# Shaping a nanobody against a plasmid stabilization protein

A phenylalanine on a strand, next to helices bearing both hydrophobic and charged side chains, marks this site on a plasmid stabilization protein from the Microgenomates group. The binder is a nanobody. None of these designs has been made or tested, so all structures and binding effects are predictions.

Target: MYEVYFSRTFDRNLKKIVKNNPKLKIKLRHQIELLSTNPKHPSLRLHKLSGENNWSISITSDIRIIFTIEENRILFNRIGSHDEVY

Starting nanobody: EVQLVESGGGLVQPGGSLTLSCAASGSTSGIKDMAWYRQAPGKKRELVAGITRAGSTIYMDSVKGRFTISRDNAKNSVYLQMNSLRAEDTAVYYCAASRDSFIPFDVDYWGQGTLVTVSS

The two are predicted to dock like this:
Amino acid sequence: MYEVYFSRTFDRNLKKIVKNNPKLKIKLRHQIELLSTNPKHPSLRLHKLSGENNWSISITSDIRIIFTIEENRILFNRIGSHDEVY
Amino acid sequence: EVQLVESGGGLVQPGGSLTLSCAASGSTSGIKDMAWYRQAPGKKRELVAGITRAGSTIYMDSVKGRFTISRDNAKNSVYLQMNSLRAEDTAVYYCAASRDSFIPFDVDYWGQGTLVTVSS
Repeated sequence: MYEVYFSRTFDRNLKKIVKNNPKLKIKLRHQIELLSTNPKHPSLRLHKLSGENNWSISITSDIRIIFTIEENRILFNRIGSHDEVY
Repeated sequence: EVQLVESGGGLVQPGGSLTLSCAASGSTSGIKDMAWYRQAPGKKRELVAGITRAGSTIYMDSVKGRFTISRDNAKNSVYLQMNSLRAEDTAVYYCAASRDSFIPFDVDYWGQGTLVTVSS
């Protein structure tokens, strides 16, 4: 079971993105649960990034989460559109 | 209807520890997730830690390694062990409960809050 951590940047960006978008809330919940149970699921579009244990997953076609993973811990660092997170 | 009552707040020196407790009463069978939030003076209320009925946890990175959330489902209670306290942890701490997933955090019930002051 993974321990999940939010950076302050992630928490701030998450609140902004979901403020007026209830469908995005549902998709976020789904994708984060998939990551914890089946990280190879195709809809996640998991990508290895530069840096040690640095990854991204897709929430929607436009919105991604950038995170690091180490042992049983996940740190969600940023969420946003492609241009904002890369 | 659900009522949340926090306890355990107080004044503590930097490096000290406190344990916060929160008991839920009323129609508690629908509660899935519980959490602690905090609000420092002049700041927005922010998540500190959350826990599911099954025991999966989430933390803000700022409390990593210092705070531990735990839960007793039989007592409908949630706890926050706070160690290595710092001045920036000074805030009113709120218990929160949700009938749904805590990601994203849709809080259905709030407690009244308990003050934690960290100062020398």

Numbering is sequential along each chain, not by an antibody scheme. The nanobody's CDR2 loop pairs with the target strand at V4 and F6, while its CDR3 loop meets the helix carrying K25, R29 and I32. Swapped residues are always the binder's, and their contact partners the target's. Each variant is built on and compared with the reference, the best design so far.

## Variant 1

I58 in CDR2 rests against V4 and F6, while P104 in CDR3 has no steady partner. Does I58L/P104D help or harm binding?

Result: It harms predicted binding, and the nanobody cannot be placed reliably. Altered branching beside the strand or the new loop charge could be responsible.

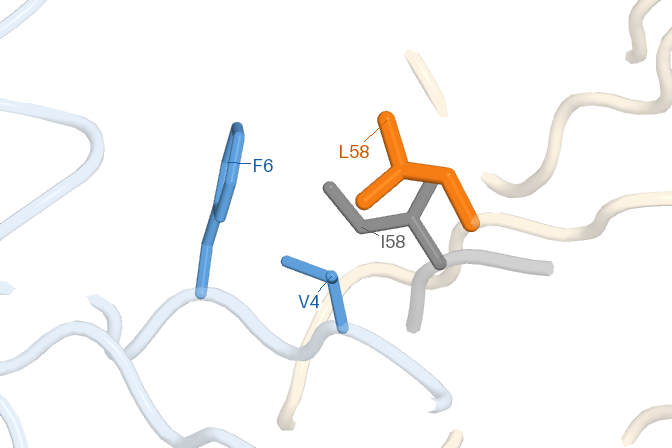
I58L beside target V4 and F6, with the old side chain gray, the new one orange and target residues blue. The close-ups each come from a single predicted structure, whose polar contacts are dashed; the discussion ignores those that don't recur across predictions.

## Variant 2

In CDR3, R99 has no lasting contact, D100 forms a salt bridge with R29, and I103 touches I32. How does R99H/D100E/I103V change binding?

Result: It leaves predicted binding about as is, and the reference stays. Both contacts disappear, suggesting that neither is essential here.

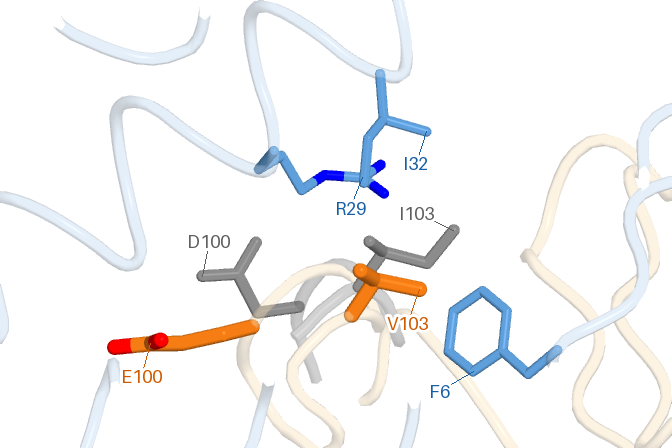
I103V and D100E with target F6, R29 and I32.

## Variant 3

S101 in CDR3 lies against R29, and I103 against I32. Is S101R/I103V neutral for binding?

Result: No, it is predicted to be detrimental, with no dependable pose. I103V was tolerated in variant 2, so suspicion falls on placing a positive arginine beside target R29.

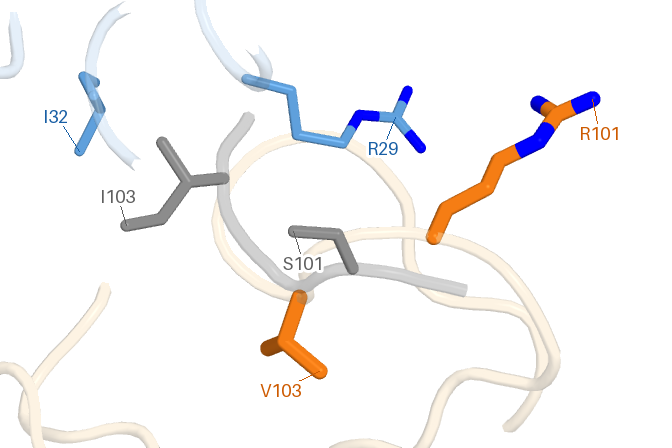
S101R and I103V, laid onto the earlier pose, near target R29 and I32.

## Variant 4

S56 in CDR2 grazes M1, I58 meets V4 and F6, and S101 meets R29. Does S56Y/I58W/S101Y help or harm?

Result: It harms modelled binding and leaves the pose uncertain. Together, the bulky rings may crowd the interface.

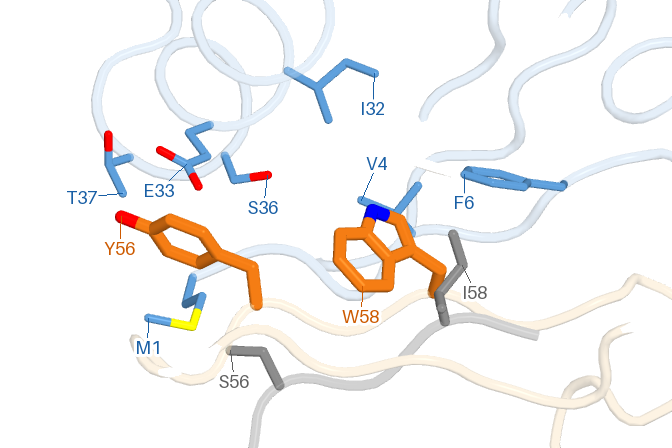
I58W and S56Y with target M1, V4, F6 and I32.

## Variant 5

T57 in CDR2 shares a backbone hydrogen bond with V4, and I58 covers V4 and F6. What does T57Y/I58N do to binding?

Result: It erodes predicted binding, and no clear pose emerges. Polar asparagine is probably a poor partner for these hydrophobic residues.

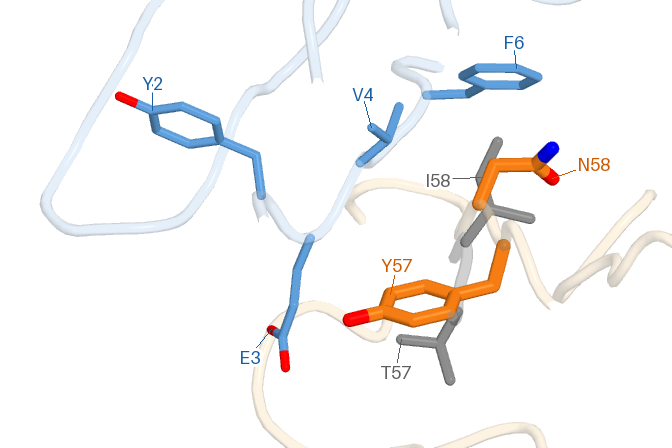
I58N and T57Y along target Y2, E3, V4 and F6.

## Variant 6

T52 in CDR2 and F105 in CDR3 lack steady partners, and S56 only brushes M1. Is T52S/S56F/F105Y neutral?

Result: No, the predicted benefit is large, and this becomes the reference. F56 lies across M1, V4, I32, E33 and S36. Y105 hydrogen-bonds to D11 and leans on L14 and K15, while S52 has no steady contact. An unfavorable approach of binder R38 to target R8 also disappears. The new ring and hydroxyl plausibly anchor separate patches, though no swap is isolated.

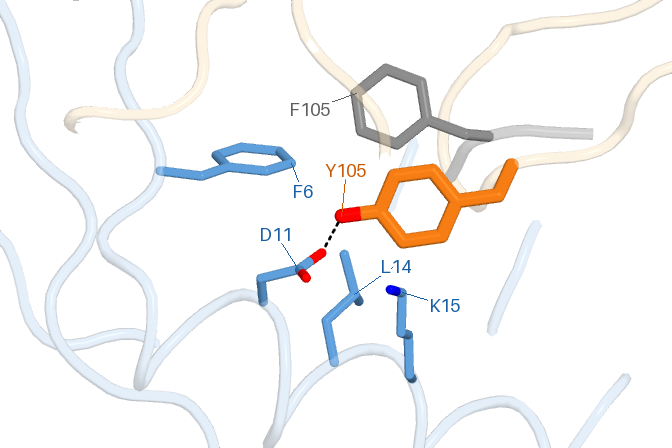
F105Y among target F6, D11, L14 and K15.

## Variant 7

F56 now spans strand and helix, and S101 still touches R29. Does F56S/S101K help or harm?

Result: It greatly harms predicted binding, leaving no reliable pose. Serine removes the ring, and lysine may repel target R29.

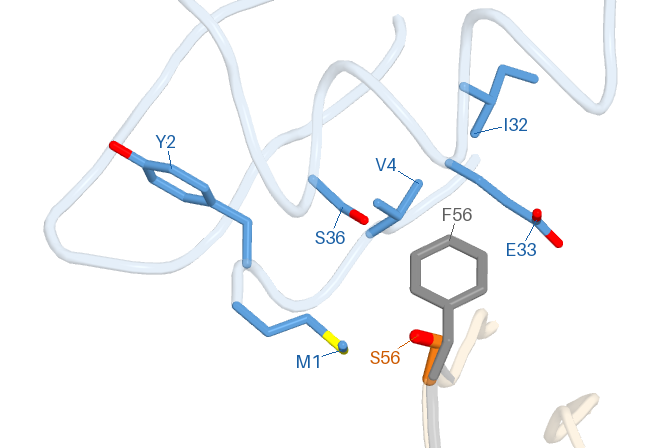
F56S, laid onto the earlier pose, near target V4, I32, E33 and S36.

## Variant 8

I58 contacts V4 and F6, and D106 in CDR3 forms a salt bridge with K25. How does I58F/D106E change binding?

Result: It weakens computed binding. Both larger side chains keep their partners, so the contacts do not explain the decline.

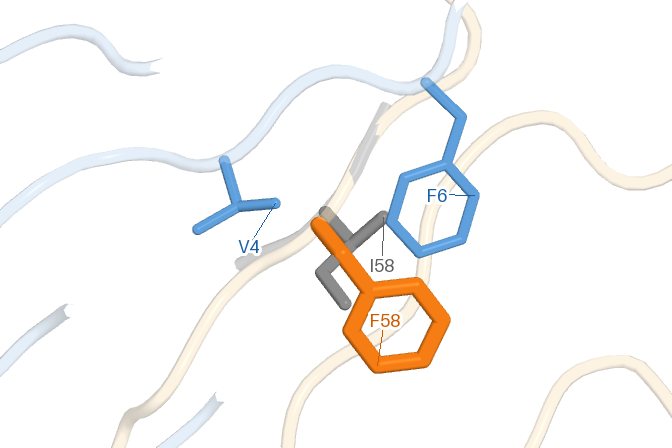
I58F against target V4 and F6.

## Variant 9

I58 sits on V4 and F6, D100 pairs with R29, and Y105 engages D11, L14 and K15. Is I58F/D100R/Y105W neutral?

Result: No, it is expected to be detrimental. F58 keeps only F6, R100 has no steady partner, and W105 touches L14 and K25 without bonding to D11. That lost bond may matter, as may binder R38 again approaching target R8.

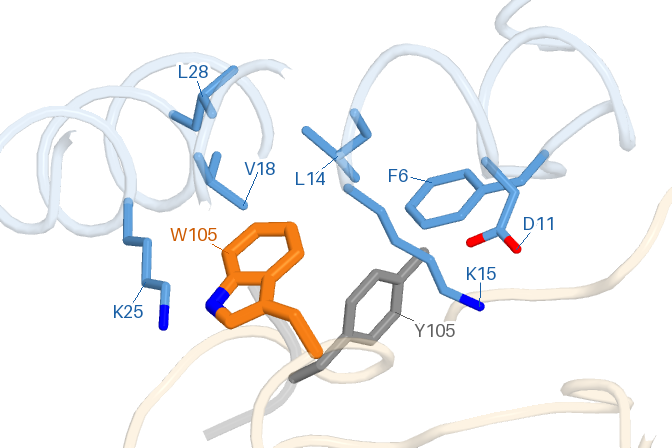
Y105W with target D11, L14, K15 and K25.

## Variant 10

T57 skims E3 and V4, Y59 in CDR2 pairs its backbone with V4 and F6, and I103 touches F6. Does T57R/Y59P/I103D help or harm?

Result: It harms predicted binding severely, and the placement becomes uncertain. Proline lacks the amide hydrogen used in strand pairing, and aspartate likely suits the hydrophobic F6 patch poorly.

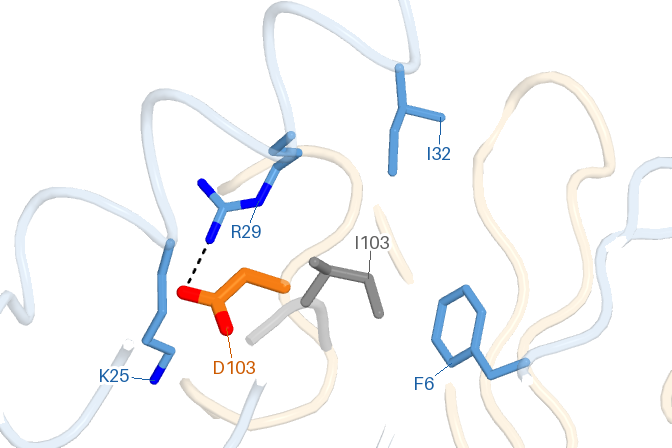
I103D near target F6, K25, R29 and I32.

## Variant 11

F56 covers M1, V4, I32, E33 and S36, while I103 meets F6. What does F56Y/I103L do to binding?

Result: It erodes modelled binding. Y56 loses M1, L103 shifts to L28 and R29, and binder S101 leaves R29. Even conservative swaps seem able to disturb the fit.

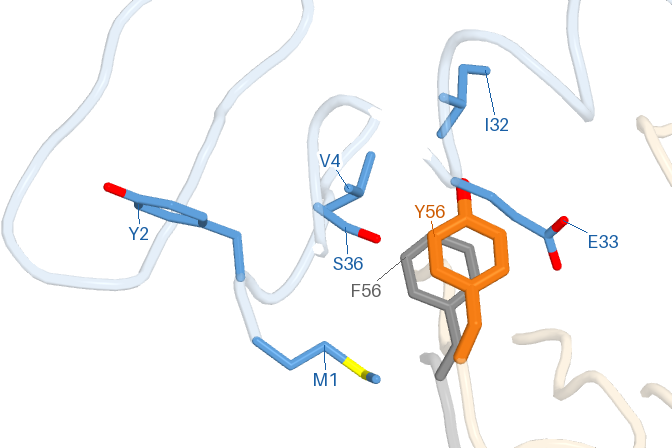
F56Y with target M1, V4, I32, E33 and S36.

## Variant 12

Binder S29 in CDR1 has no steady partner, and I103 rests on F6. Is S29F/I103F neutral?

Result: No, it is predicted to be beneficial and becomes the reference. F103 lies against target R29, while binder F29 stays unengaged. An aromatic face suits arginine's flat charged group, making I103F the likelier contributor, though it is not tried alone.

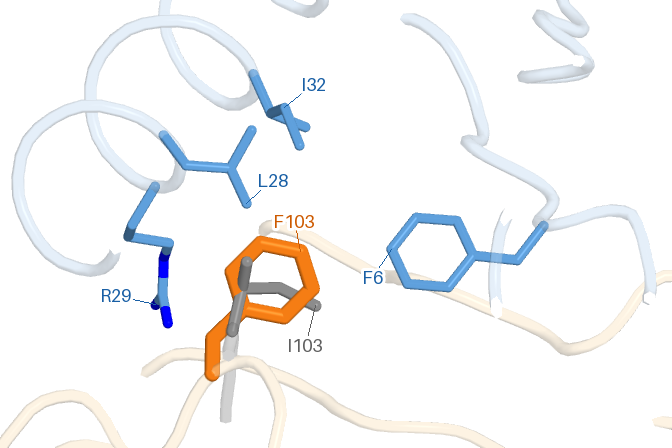
I103F among target F6, L28, R29 and I32.

## Variant 13

Y59 pairs with the strand and touches Y5, while Y105 bonds to D11 beside L14 and K15. Does Y59F/Y105R help or harm?

Result: It greatly harms computed binding, with no trustworthy pose. Phenylalanine can make the same backbone bonds, so the likelier problem is trading the ring at 105 for a positive charge near target K15.

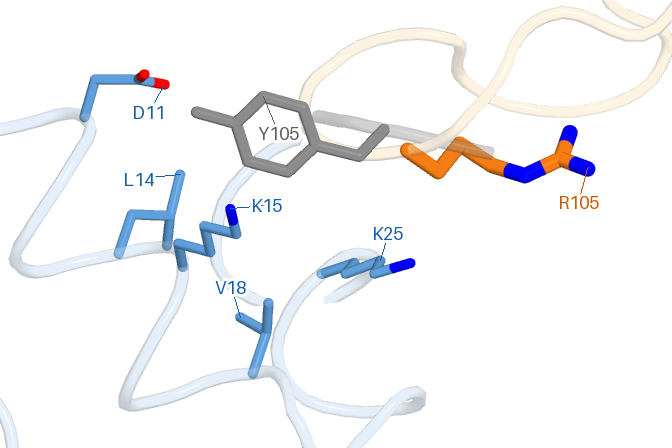
Y105R near target D11, L14, K15 and K25.

## Variant 14

S52 brushes R29 and E33, S101 contacts R29, and D106 pairs with K25. How does S52T/S101R/D106N change binding?

Result: It sharply erodes predicted binding, and the pose is unresolved. Adding a positive charge and removing a negative one probably both work against target K25 and R29.

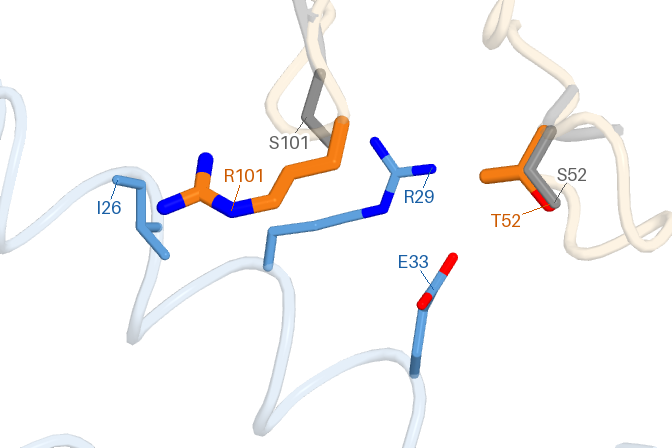
S101R and S52T, laid onto the earlier pose, near target I26, R29 and E33.

## Variant 15

F56 spans V4 and the helix around I32, S101 touches R29, and Y105 bonds to D11. Is F56S/S101P/Y105L neutral?

Result: No, the predicted loss is large. S56 merely grazes M1, and L105 meets L14 and V18 but loses D11. A new backbone hydrogen bond from P101 to R29 apparently cannot offset the missing rings.

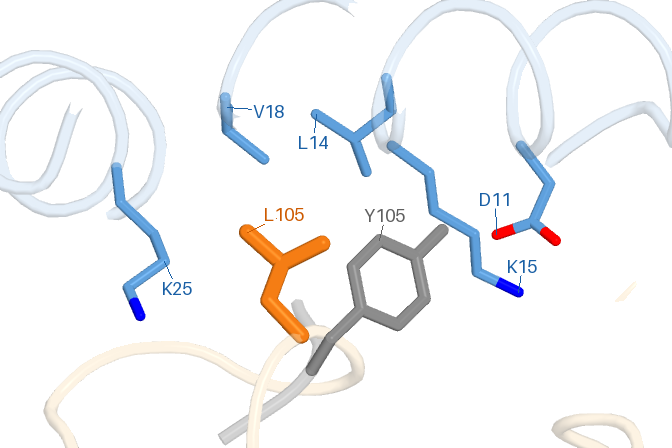
Y105L with target D11, L14, K15 and V18.

## Variant 16

In CDR2, A54 skims M1, F56 bridges strand and helix, and Y59 pairs with V4 and F6. Does A54V/F56H/Y59T help or harm?

Result: It harms expected binding. V54 has no steady contact, T59 preserves the pairing, and H56 touches only M1. The smaller, more polar ring probably covers this patch less well.

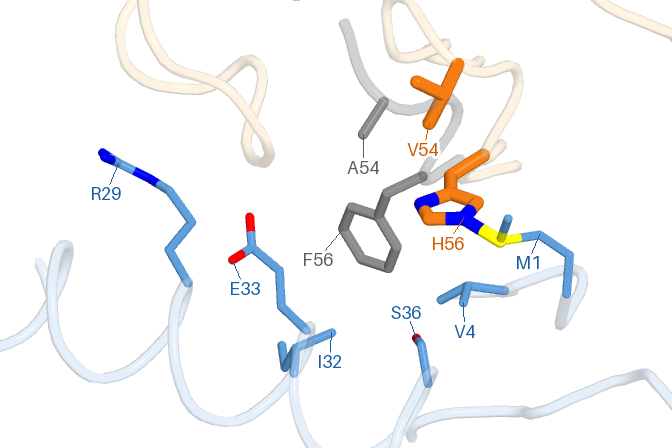
F56H and A54V with target M1, V4, I32 and S36.

## Variant 17

In the current reference, neither D100 nor P104 holds a steady target contact. What does D100E/P104G do to binding?

Result: It strongly boosts predicted binding, giving a new reference. Neither new residue engages the target, but binder F102 gains V18 and L28. Binder S101 hydrogen-bonds to target R29, which loses its salt bridge with binder D33. Glycine's flexibility may let CDR3 settle closer, although E100 could also contribute.

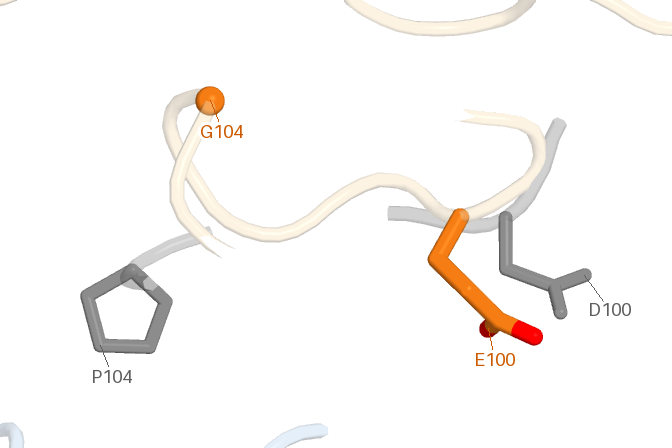
P104G and D100E, with the old binder laid onto the new pose and no target residue close enough to draw.

## Variant 18

Y59 pairs with the strand, and F102 in CDR3 nestles among L14, V18, K25 and L28. Y105 bonds to D11 and touches F6, L14 and K15. Is Y59W/F102D/Y105W neutral?

Result: No, it is highly detrimental in the prediction. W59 keeps the pairing, D102 has only a salt bridge with K25, and W105 leaves D11 for the area around L28 and I32. The charge pair seems a poor replacement for hydrophobic burial.

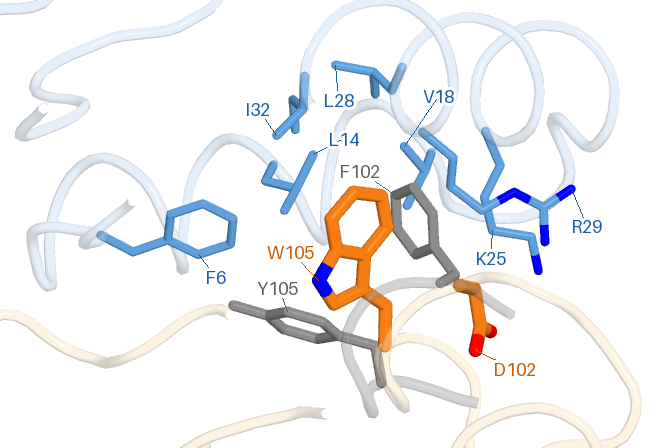
Y105W and F102D among target L14, V18, K25, L28 and I32.

## Variant 19

F56 contacts V4, E33 and S36, and I58 contacts V4 and F6. Does F56S/I58L help or harm?

Result: It greatly harms predicted binding. L58 keeps both partners and adds Y5, while S56 has no lasting contact, which points to the missing ring as the main cost.

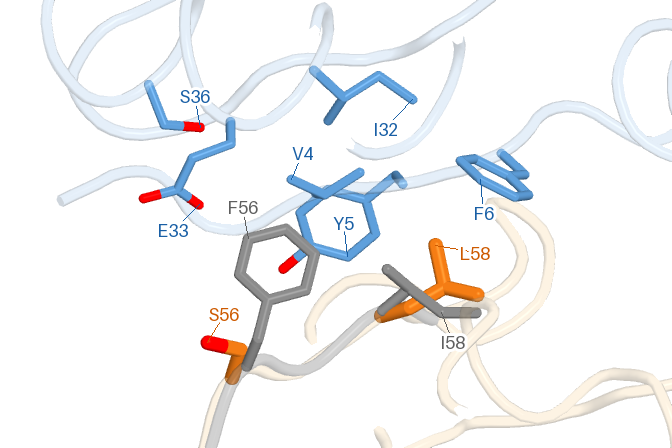
I58L and F56S with target V4, Y5, F6, E33 and S36.

## What this target wants from a binder

Variant 17 is the best design overall, with far better predicted binding than the start. It carries S29F/T52S/S56F/D100E/I103F/P104G/F105Y.

Final nanobody: EVQLVESGGGLVQPGGSLTLSCAASGSTFGIKDMAWYRQAPGKKRELVAGISRAGFTIYMDSVKGRFTISRDNAKNSVYLQMNSLRAEDTAVYYCAASRESFFGYDVDYWGQGTLVTVSS

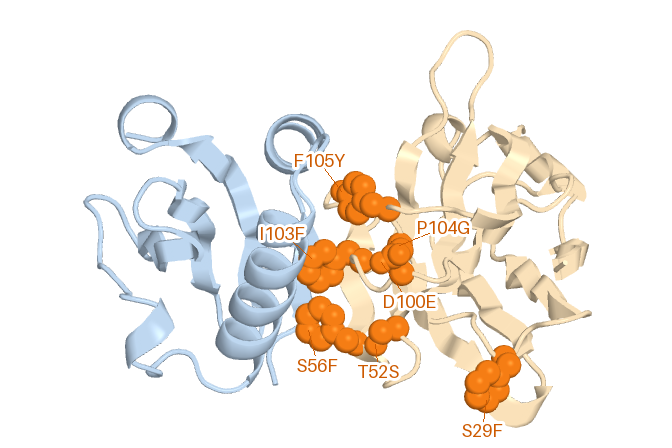
The final complex, with the target pale blue, the binder pale orange and side chains changed from the start as orange spheres.

Along the target strand, the predictions favor backbone pairing through binder Y59 and D61, with isoleucine at 58 against V4 and F6. Every variant replacing I58 fares worse, though always alongside other swaps. Phenylalanine is preferred at 56, where it links strand and helix.

In CDR3 they favor aromatic side chains: F102 in the hydrophobic patch of target L14, V18 and L28, F103 against F6, R29 and I32, and Y105 with its hydrogen bond to D11. Glycine at 104 may help these rings settle. Polar support comes from a small serine at 101 beside target R29, and from acidic binder D106 and E46 facing target K25 and R8.

The predictions argue against positive charges at 101 or 105, aspartate at 102 or 103, proline in the paired strand, and removing the ring at 56 or 105.